# Designing a nanobody against an actinomycete carrier domain

The target is a carrier domain-containing protein from Actinomycetes: MTTPDPELVAVLRRHLPELAEDTPIAEDTPLAELGLDSMRAVDLLFDIEDTFGVVLPDEALRADTFTSPAGLRAALDRARSGVSG

The starting nanobody (VHH): QVQLVESGGGLVQAGGTLKLSCAASGSLSSDPRAAWYRQAPGKQRELVASILSRSHIFYADSVKGRFTISKDNAENTLYLRMNSLKPEDTAVYYCKALERRTRKAESYWGQGTQVTVSS

Computed backbone of the complex, before any changes:
């Protein structure tokens, strides 16, 4: 499954206000180039956890995770798999 | 069910100080993620400060150096100390807590407390 999760993309767009609605977000695009800064990343984290109903571990709060949609998707997939229980 | 109740808002002169409190009526985890947001009239709610963990504390640029977020897990209370207040800080301030004790995230919002800064 290489198709981006549309729900994750919708969350990302809420936190990238300079991004045009019709501009696609590629999995490997640096989110900083799309306007994600440290404060927006915090807001994004809350939104991801609220939207998907999961808790990302503190280790996932590294800058690597927020570099691209792929990093976020990988962290989200790990949390959604339920291995924490 | 957790309920969050803000207090400490009010009217203050520019340059003044306020300390907001957000008390939880119920059991939160020993280390919930916490944040303060604010919403000025006609504007979208914006993040002001957050404690994601002990080592991940963030502030909006507009309040950095003036506001301090803290929490007391034993008291289930989140604080925002606001120094050097400006009329631009006038807003309803909301606290948010994200429960981390369960395997699923649950977030809670307070009702808001008005802060008005006069010039």
């Amino acid at each position: 499954m290489t198709t981006p999760d549309p729900e994750l993309v919708a969350v990302l767009r809420r936190h990238l206000p300079e991004l045009a609605e019709d501009t696609p977000i590629a999995e490997d695009t640096p989110l900083a180039e799309l306007g994600l800064d440290s404060m927006r990343a915090v807001d994004l984290l809350f939104d991801i956890e609220d939207t998907f109903g999961v808790v990302l571990p503190d280790e996932a709060l590294r800058a690597d995770t927020f570099t691209s949609p792929a990093g976020l998707r990988a962290a989200l997939d790990r949390a959604r798999s339920g291995v924490s229980g | 069910q957790v309920q969050l109740v803000e207090s400490g808002g009010g009217l203050v002169q520019a340059g003044g100080t306020l300390k907001l409190s957000c008390a939880a009526s119920g059991s939160l985890s020993s280390d919930p993620r916490a944040a303060w947001y604010r919403q000025a009239p006609g504007k979208q709610r914006e993040l002001v400060a957050s404690i994601l963990s002990r080592s991940h504390i963030f502030y909006a640029d507009s309040v950095k150096g003036r506001f301090t977020i803290s929490k007391d897990n034993a008291e289930n209370t989140l604080y925002l100390r606001m120094n050097s207040l400006k009329p631009e800080d006038t807003a309803v301030y909301y606290c948010k807590a994200l429960e981390r004790r369960t395997r699923k995230a649950e977030s809670y919002w307070g009702q808001g407390t008005q802060v008005t800064v006069s010039s």

The site is a largely helical patch where the target's hydrophobic Met39, Val42, Leu45 and Phe46 lie among acidic Asp43, Glu49, Asp50 and Asp58, bordered by loop residues such as Val55 and Leu61. Numbering is sequential along each chain, not an antibody scheme.

Every structure and binding effect described here is a computational prediction rather than a measurement. Each candidate carries one nanobody mutation and is compared with the current lead, initially the starting design.

## Beside CDR2 and along CDR3

Q: What happens when Tyr59, by CDR2, becomes Asn?

A: The mutation is predicted to be neutral. Both side chains only graze the target's Met39, so the ring probably contributes little. The lead stays.

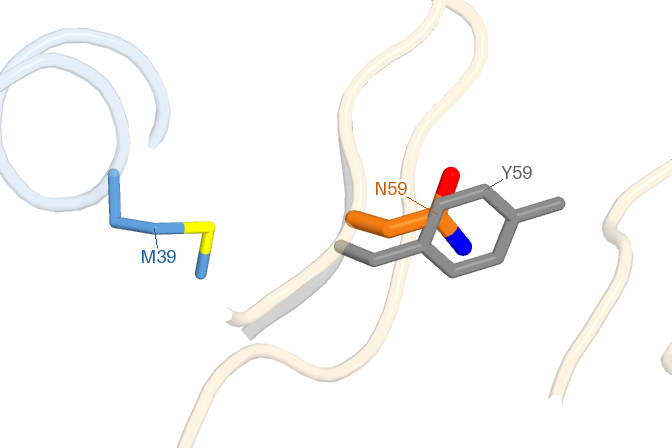
Tyr59 to Asn beside Met39, with the old side chain gray, the new one orange and target residues blue. Here and below, any dashes link polar atoms that lie close in one sampled model; some don't hold up in repeat predictions, and the text doesn't count them.

Q: How does Arg103 to Gly, in CDR3, fare?

A: It is predicted to be tolerated, but is not adopted. Arginine brushes the target's Val55, Ser84 and Gly85, while glycine brushes Gly53 and Val83. Neither has a firm hold.

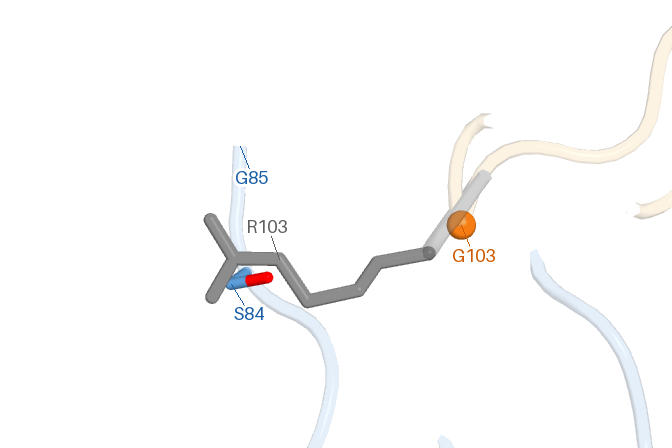
Arg103 to Gly, with the target's Ser84 and Gly85.

Q: And Arg100 to Tyr, in the same loop?

A: This candidate is inferior by the score. Arginine lies against the target's Val55 and forms a salt bridge with Asp58. With tyrosine, no reliable pose emerges, plausibly because an uncharged ring cannot replace that ion pair.

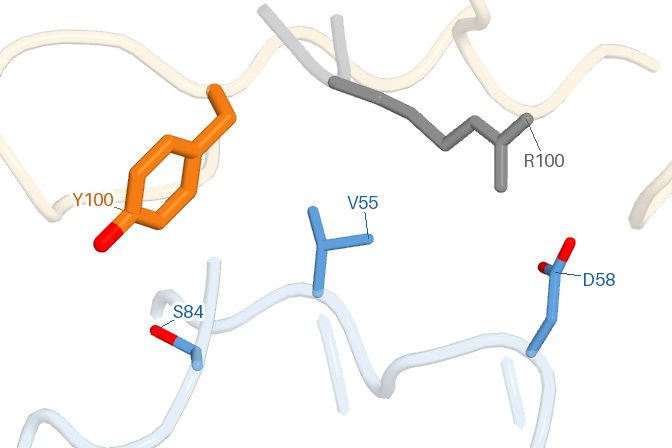
Arg100 to Tyr, with the target's Val55, Asp58 and Ser84.

Q: What does Ser107 to Lys do, later in CDR3?

A: It is predicted to diminish binding. Serine hydrogen-bonds to the target's Asp50. Lysine could in principle pair with that acid, but its complex cannot be placed with confidence. It may be too long for a spot that a short hydroxyl suits.

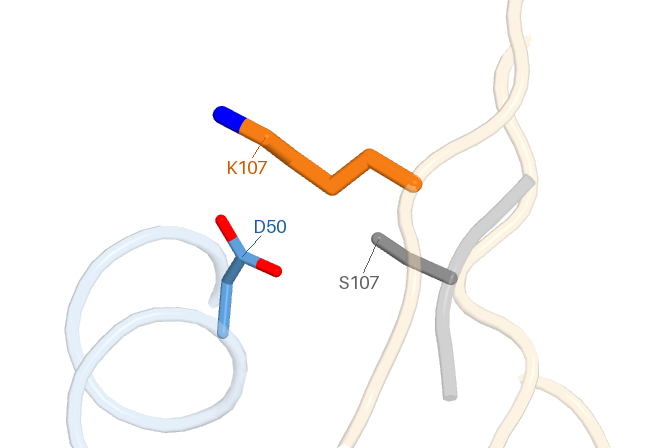
Ser107 to Lys, with the target's Asp50.

Q: What about Ser107 to Ala?

A: This is predicted to be deleterious too. Alanine is serine without the hydroxyl, and leaves only a faint contact with the target's Asp50. That points to the hydrogen bond as serine's contribution, so Ser107 stays.

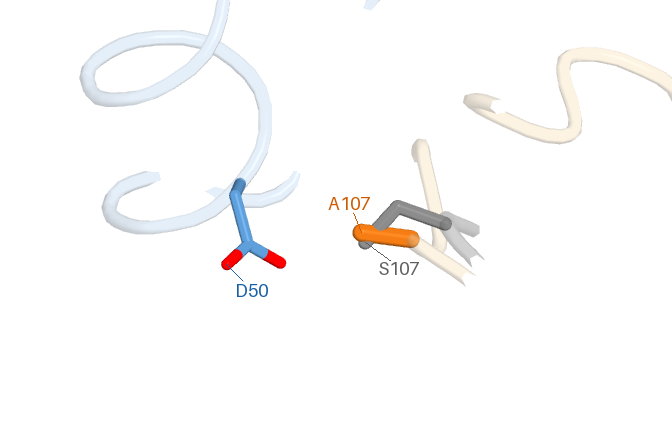
Ser107 to Ala, with the target's Asp50.

## Around the target's Val42 and Phe46

Q: What follows from Ala34 to Val, in CDR1?

A: The predicted effect is neutral. Either residue hardly reaches the target's Phe46. The nanobody's Arg103 gains a hydrogen bond to the backbone of target Gly82, without evident benefit, and the lead is unchanged.

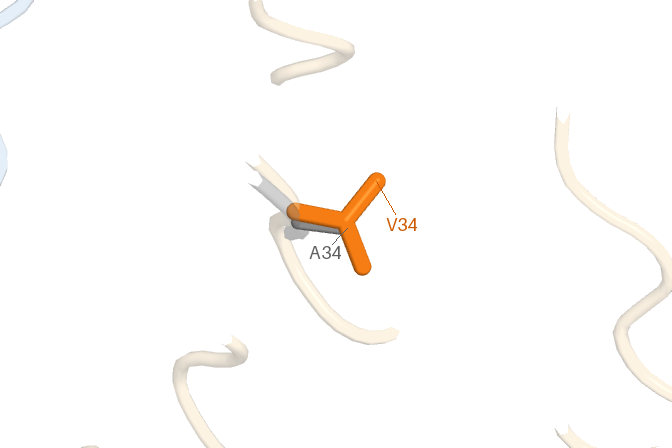
Ala34 to Val, with no target residue near enough to draw.

Q: How does Phe58 to Leu, in CDR2, compare?

A: It is predicted to be tolerated, though it is not kept. Leucine preserves the packing on the target's Val42 and adds Ser38, suggesting that a nonaromatic hydrophobe can serve here. Elsewhere, the nanobody's His56 gains a hydrogen bond to the backbone of target Leu61, while its Arg33 stops packing on Glu49.

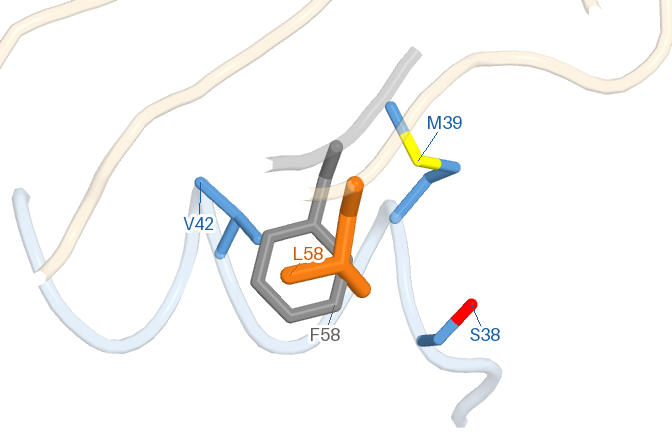
Phe58 to Leu, with the target's Ser38, Met39 and Val42.

Q: What comes of Ala35 to Arg, in CDR1?

A: The mutation is predicted to be damaging. Alanine's methyl group rests on the target's Phe46, whereas the arginine candidate has no dependable pose. Despite the acids nearby, there is probably too little room for a long, charged side chain.

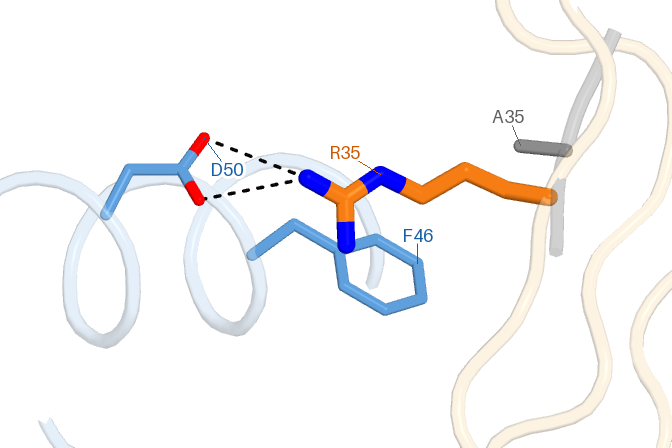
Ala35 to Arg, with the target's Phe46 and Asp50.

Q: And Leu98 to Tyr, in CDR3?

A: By the score, it is inferior. Leucine fits against the target's Phe46 and Glu49, but with tyrosine the docking becomes uncertain. A larger, rigid ring may not fit the same space, and Leu98 remains.

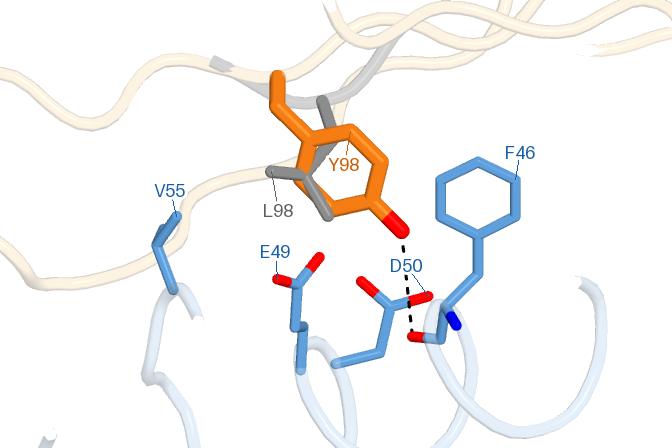
Leu98 to Tyr, with the target's Phe46, Glu49, Asp50 and Val55.

## Facing the target's Glu49, Asp50 and Asp58

Q: Back in CDR3, what does Ser107 to Pro do?

A: It is predicted to diminish binding. Proline cannot donate serine's hydrogen bond to the target's Asp50, and no convincing pose is found. It also constrains the backbone, but the missing hydroxyl is what it shares with lysine and alanine.

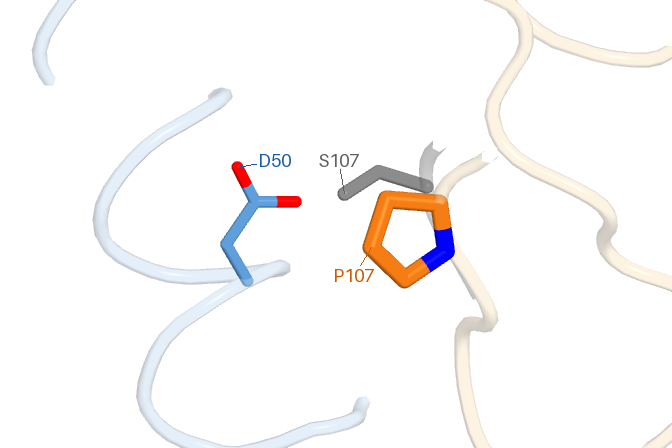
Ser107 to Pro, with the target's Asp50.

Q: What happens with Lys96 to Gly, at the base of CDR3?

A: This is predicted to be strongly deleterious. Lysine lays its hydrocarbon stem on the target's Phe46 and makes a salt bridge with Asp50. Glycine can do neither, and its pose is unreliable, so this candidate cannot show which role matters more.

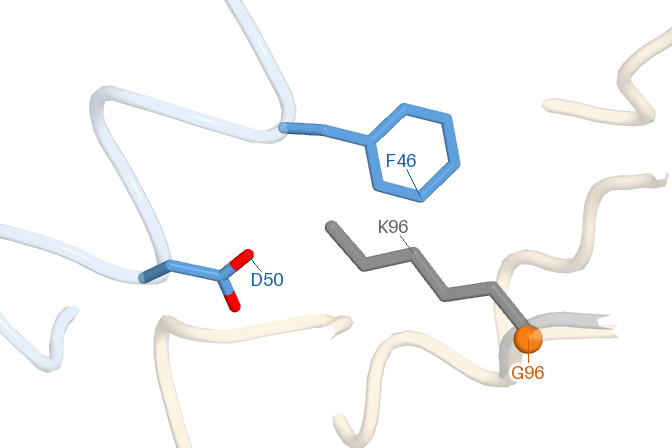
Lys96 to Gly, laid onto the current lead's pose, with the target's Phe46 and Asp50.

Q: How does Arg33 to Tyr, in CDR1, fare?

A: It is predicted to be severely damaging. Arginine packs on the target's Phe46 and Glu49, forms salt bridges with Glu49 and Asp58, and hydrogen-bonds to the Leu56 backbone. The tyrosine candidate finds no trustworthy pose, presumably because an uncharged ring cannot sustain this network.

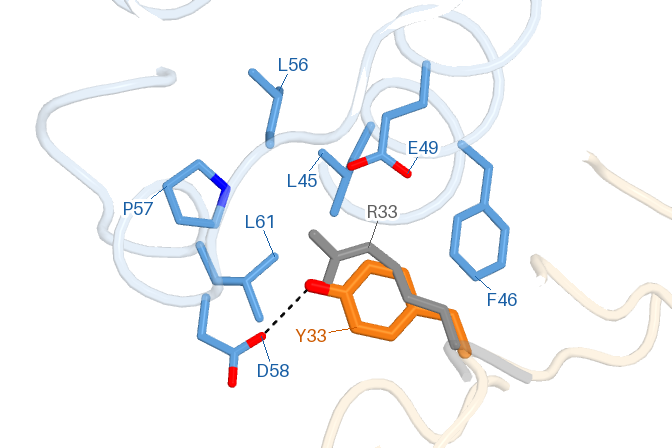
Arg33 to Tyr, with target residues including Phe46, Glu49, Leu56 and Asp58.

Q: And Arg33 to Asp?

A: This is far inferior by the score, again without a reliable pose. Aspartate is short and would bring negative charge toward the target's Glu49 and Asp58. Together, these substitutions suggest a need for arginine's reach and positive charge. The starting design is still the lead.

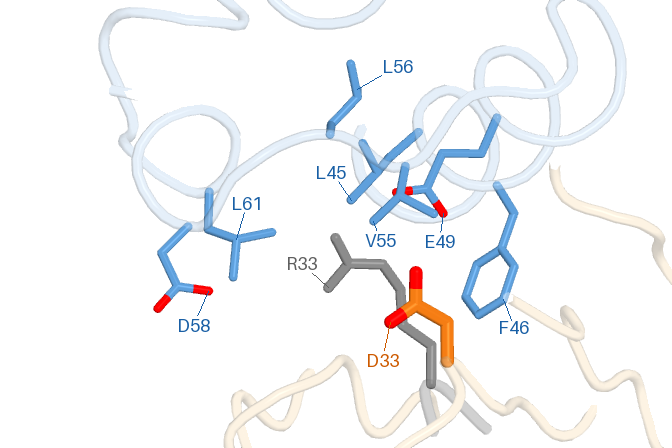
Arg33 to Asp, with target residues including Phe46, Glu49, Leu56 and Asp58.

## Across the CDR loops

Q: What does Pro32 to Ala, in CDR1, do?

A: It is predicted to be beneficial, and becomes the current lead. Neither residue touches the target consistently, so direct contacts do not explain the gain. The nanobody's Arg103 now makes a backbone-to-backbone hydrogen bond with target Val55 and packs on Gly82, while its Arg33 loses packing on Glu49. Removing proline's constraint may let the loops settle differently.

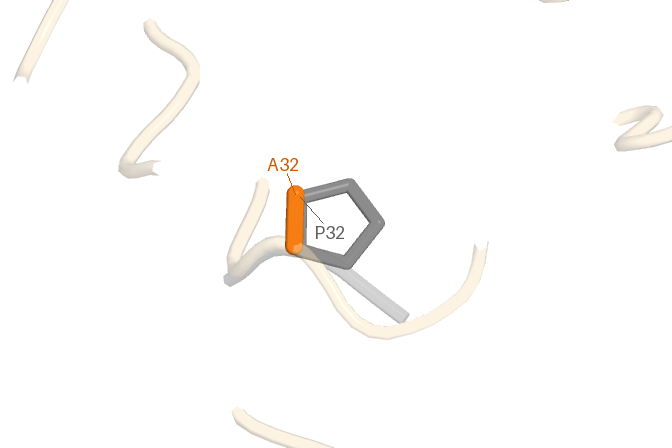
Pro32 to Ala, with no target residue near enough to draw.

Q: With Ala32 in place, what comes of His56 to Met, in CDR2?

A: The mutation is predicted to boost binding and is carried forward. Histidine only skims the target's Leu61, whereas methionine packs on both Leu61 and Asp58. A flexible, nonpolar chain probably fits the leucine better than a polar ring does.

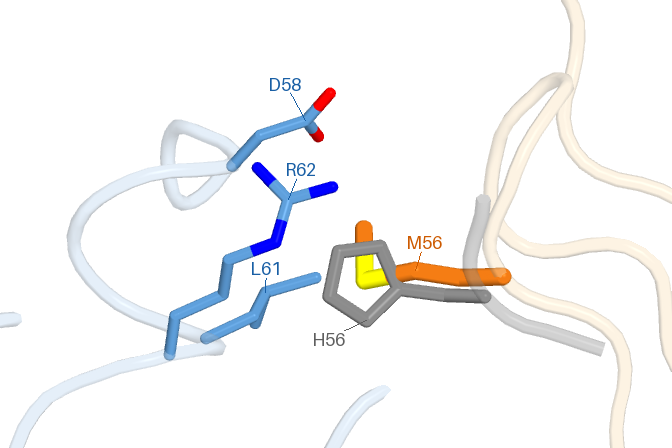
His56 to Met, with the target's Asp58, Leu61 and Arg62.

Q: How does Lys96 to Ile, in CDR3, compare with this lead?

A: It is predicted to be highly deleterious and is dropped. Isoleucine keeps the packing on the target's Phe46 but loses the salt bridge with Asp50. The nanobody's Arg103 also loses its backbone bond to Val55, and its Ala105 no longer packs on Glu49. Taken with the glycine result, this suggests that packing alone cannot replace lysine's charge.

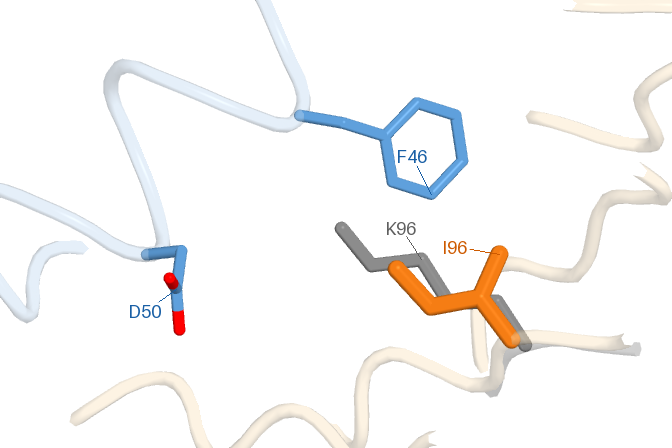
Lys96 to Ile, with the target's Phe46 and Asp50.

Q: What follows from Ser53 to Lys, in CDR2?

A: It is predicted to be advantageous, and takes over as the current lead. Serine scarcely reaches the target's Asp58, while the longer, positive lysine forms a salt bridge with it. The nanobody's Arg33 gives up its own bridge to Asp58 but keeps the one to Glu49. Sharing out the acids this way may suit the site better.

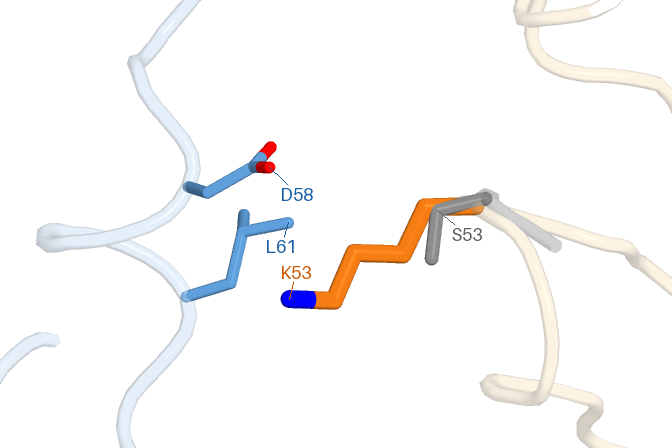
Ser53 to Lys, with the target's Asp58 and Leu61.

## What this target wants

The best design combines Pro32 to Ala, His56 to Met and Ser53 to Lys. It is far superior to the start by the score, and its interface is predicted with moderate confidence.

Its sequence: QVQLVESGGGLVQAGGTLKLSCAASGSLSSDARAAWYRQAPGKQRELVASILKRSMIFYADSVKGRFTISKDNAENTLYLRMNSLKPEDTAVYYCKALERRTRKAESYWGQGTQVTVSS

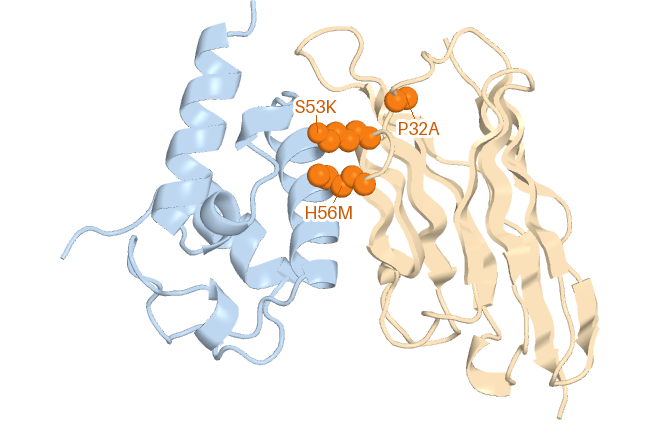
The final complex, with the target pale blue, the nanobody pale orange and the mutated side chains as orange spheres.

The predictions favor positive side chains that reach the target's acids: Arg33 for Glu49, Lys96 for Asp50, and Lys53 and Arg100 for Asp58. They also favor Ser107's small hydroxyl beside Asp50.

Nonpolar contacts appear to need the right size. Small Ala35 and aliphatic Leu98 suit the target's Phe46, Met56 suits Leu61, and Phe or Leu at nanobody position 58 covers Val42. Ala is preferred to Pro at position 32, probably indirectly. The nanobody's Tyr37, Leu47, Leu52 and Ala105 also line the modelled interface, but are never varied.

The predictions argue against removing the charge at positions 33, 96 or 100, adding bulk at 35 or 98, or losing the hydroxyl at 107. Even on this acidic surface, added positive charge is not always favored: lysine is predicted to help at position 53, whereas lysine at 107 and arginine at 35 are predicted to hurt.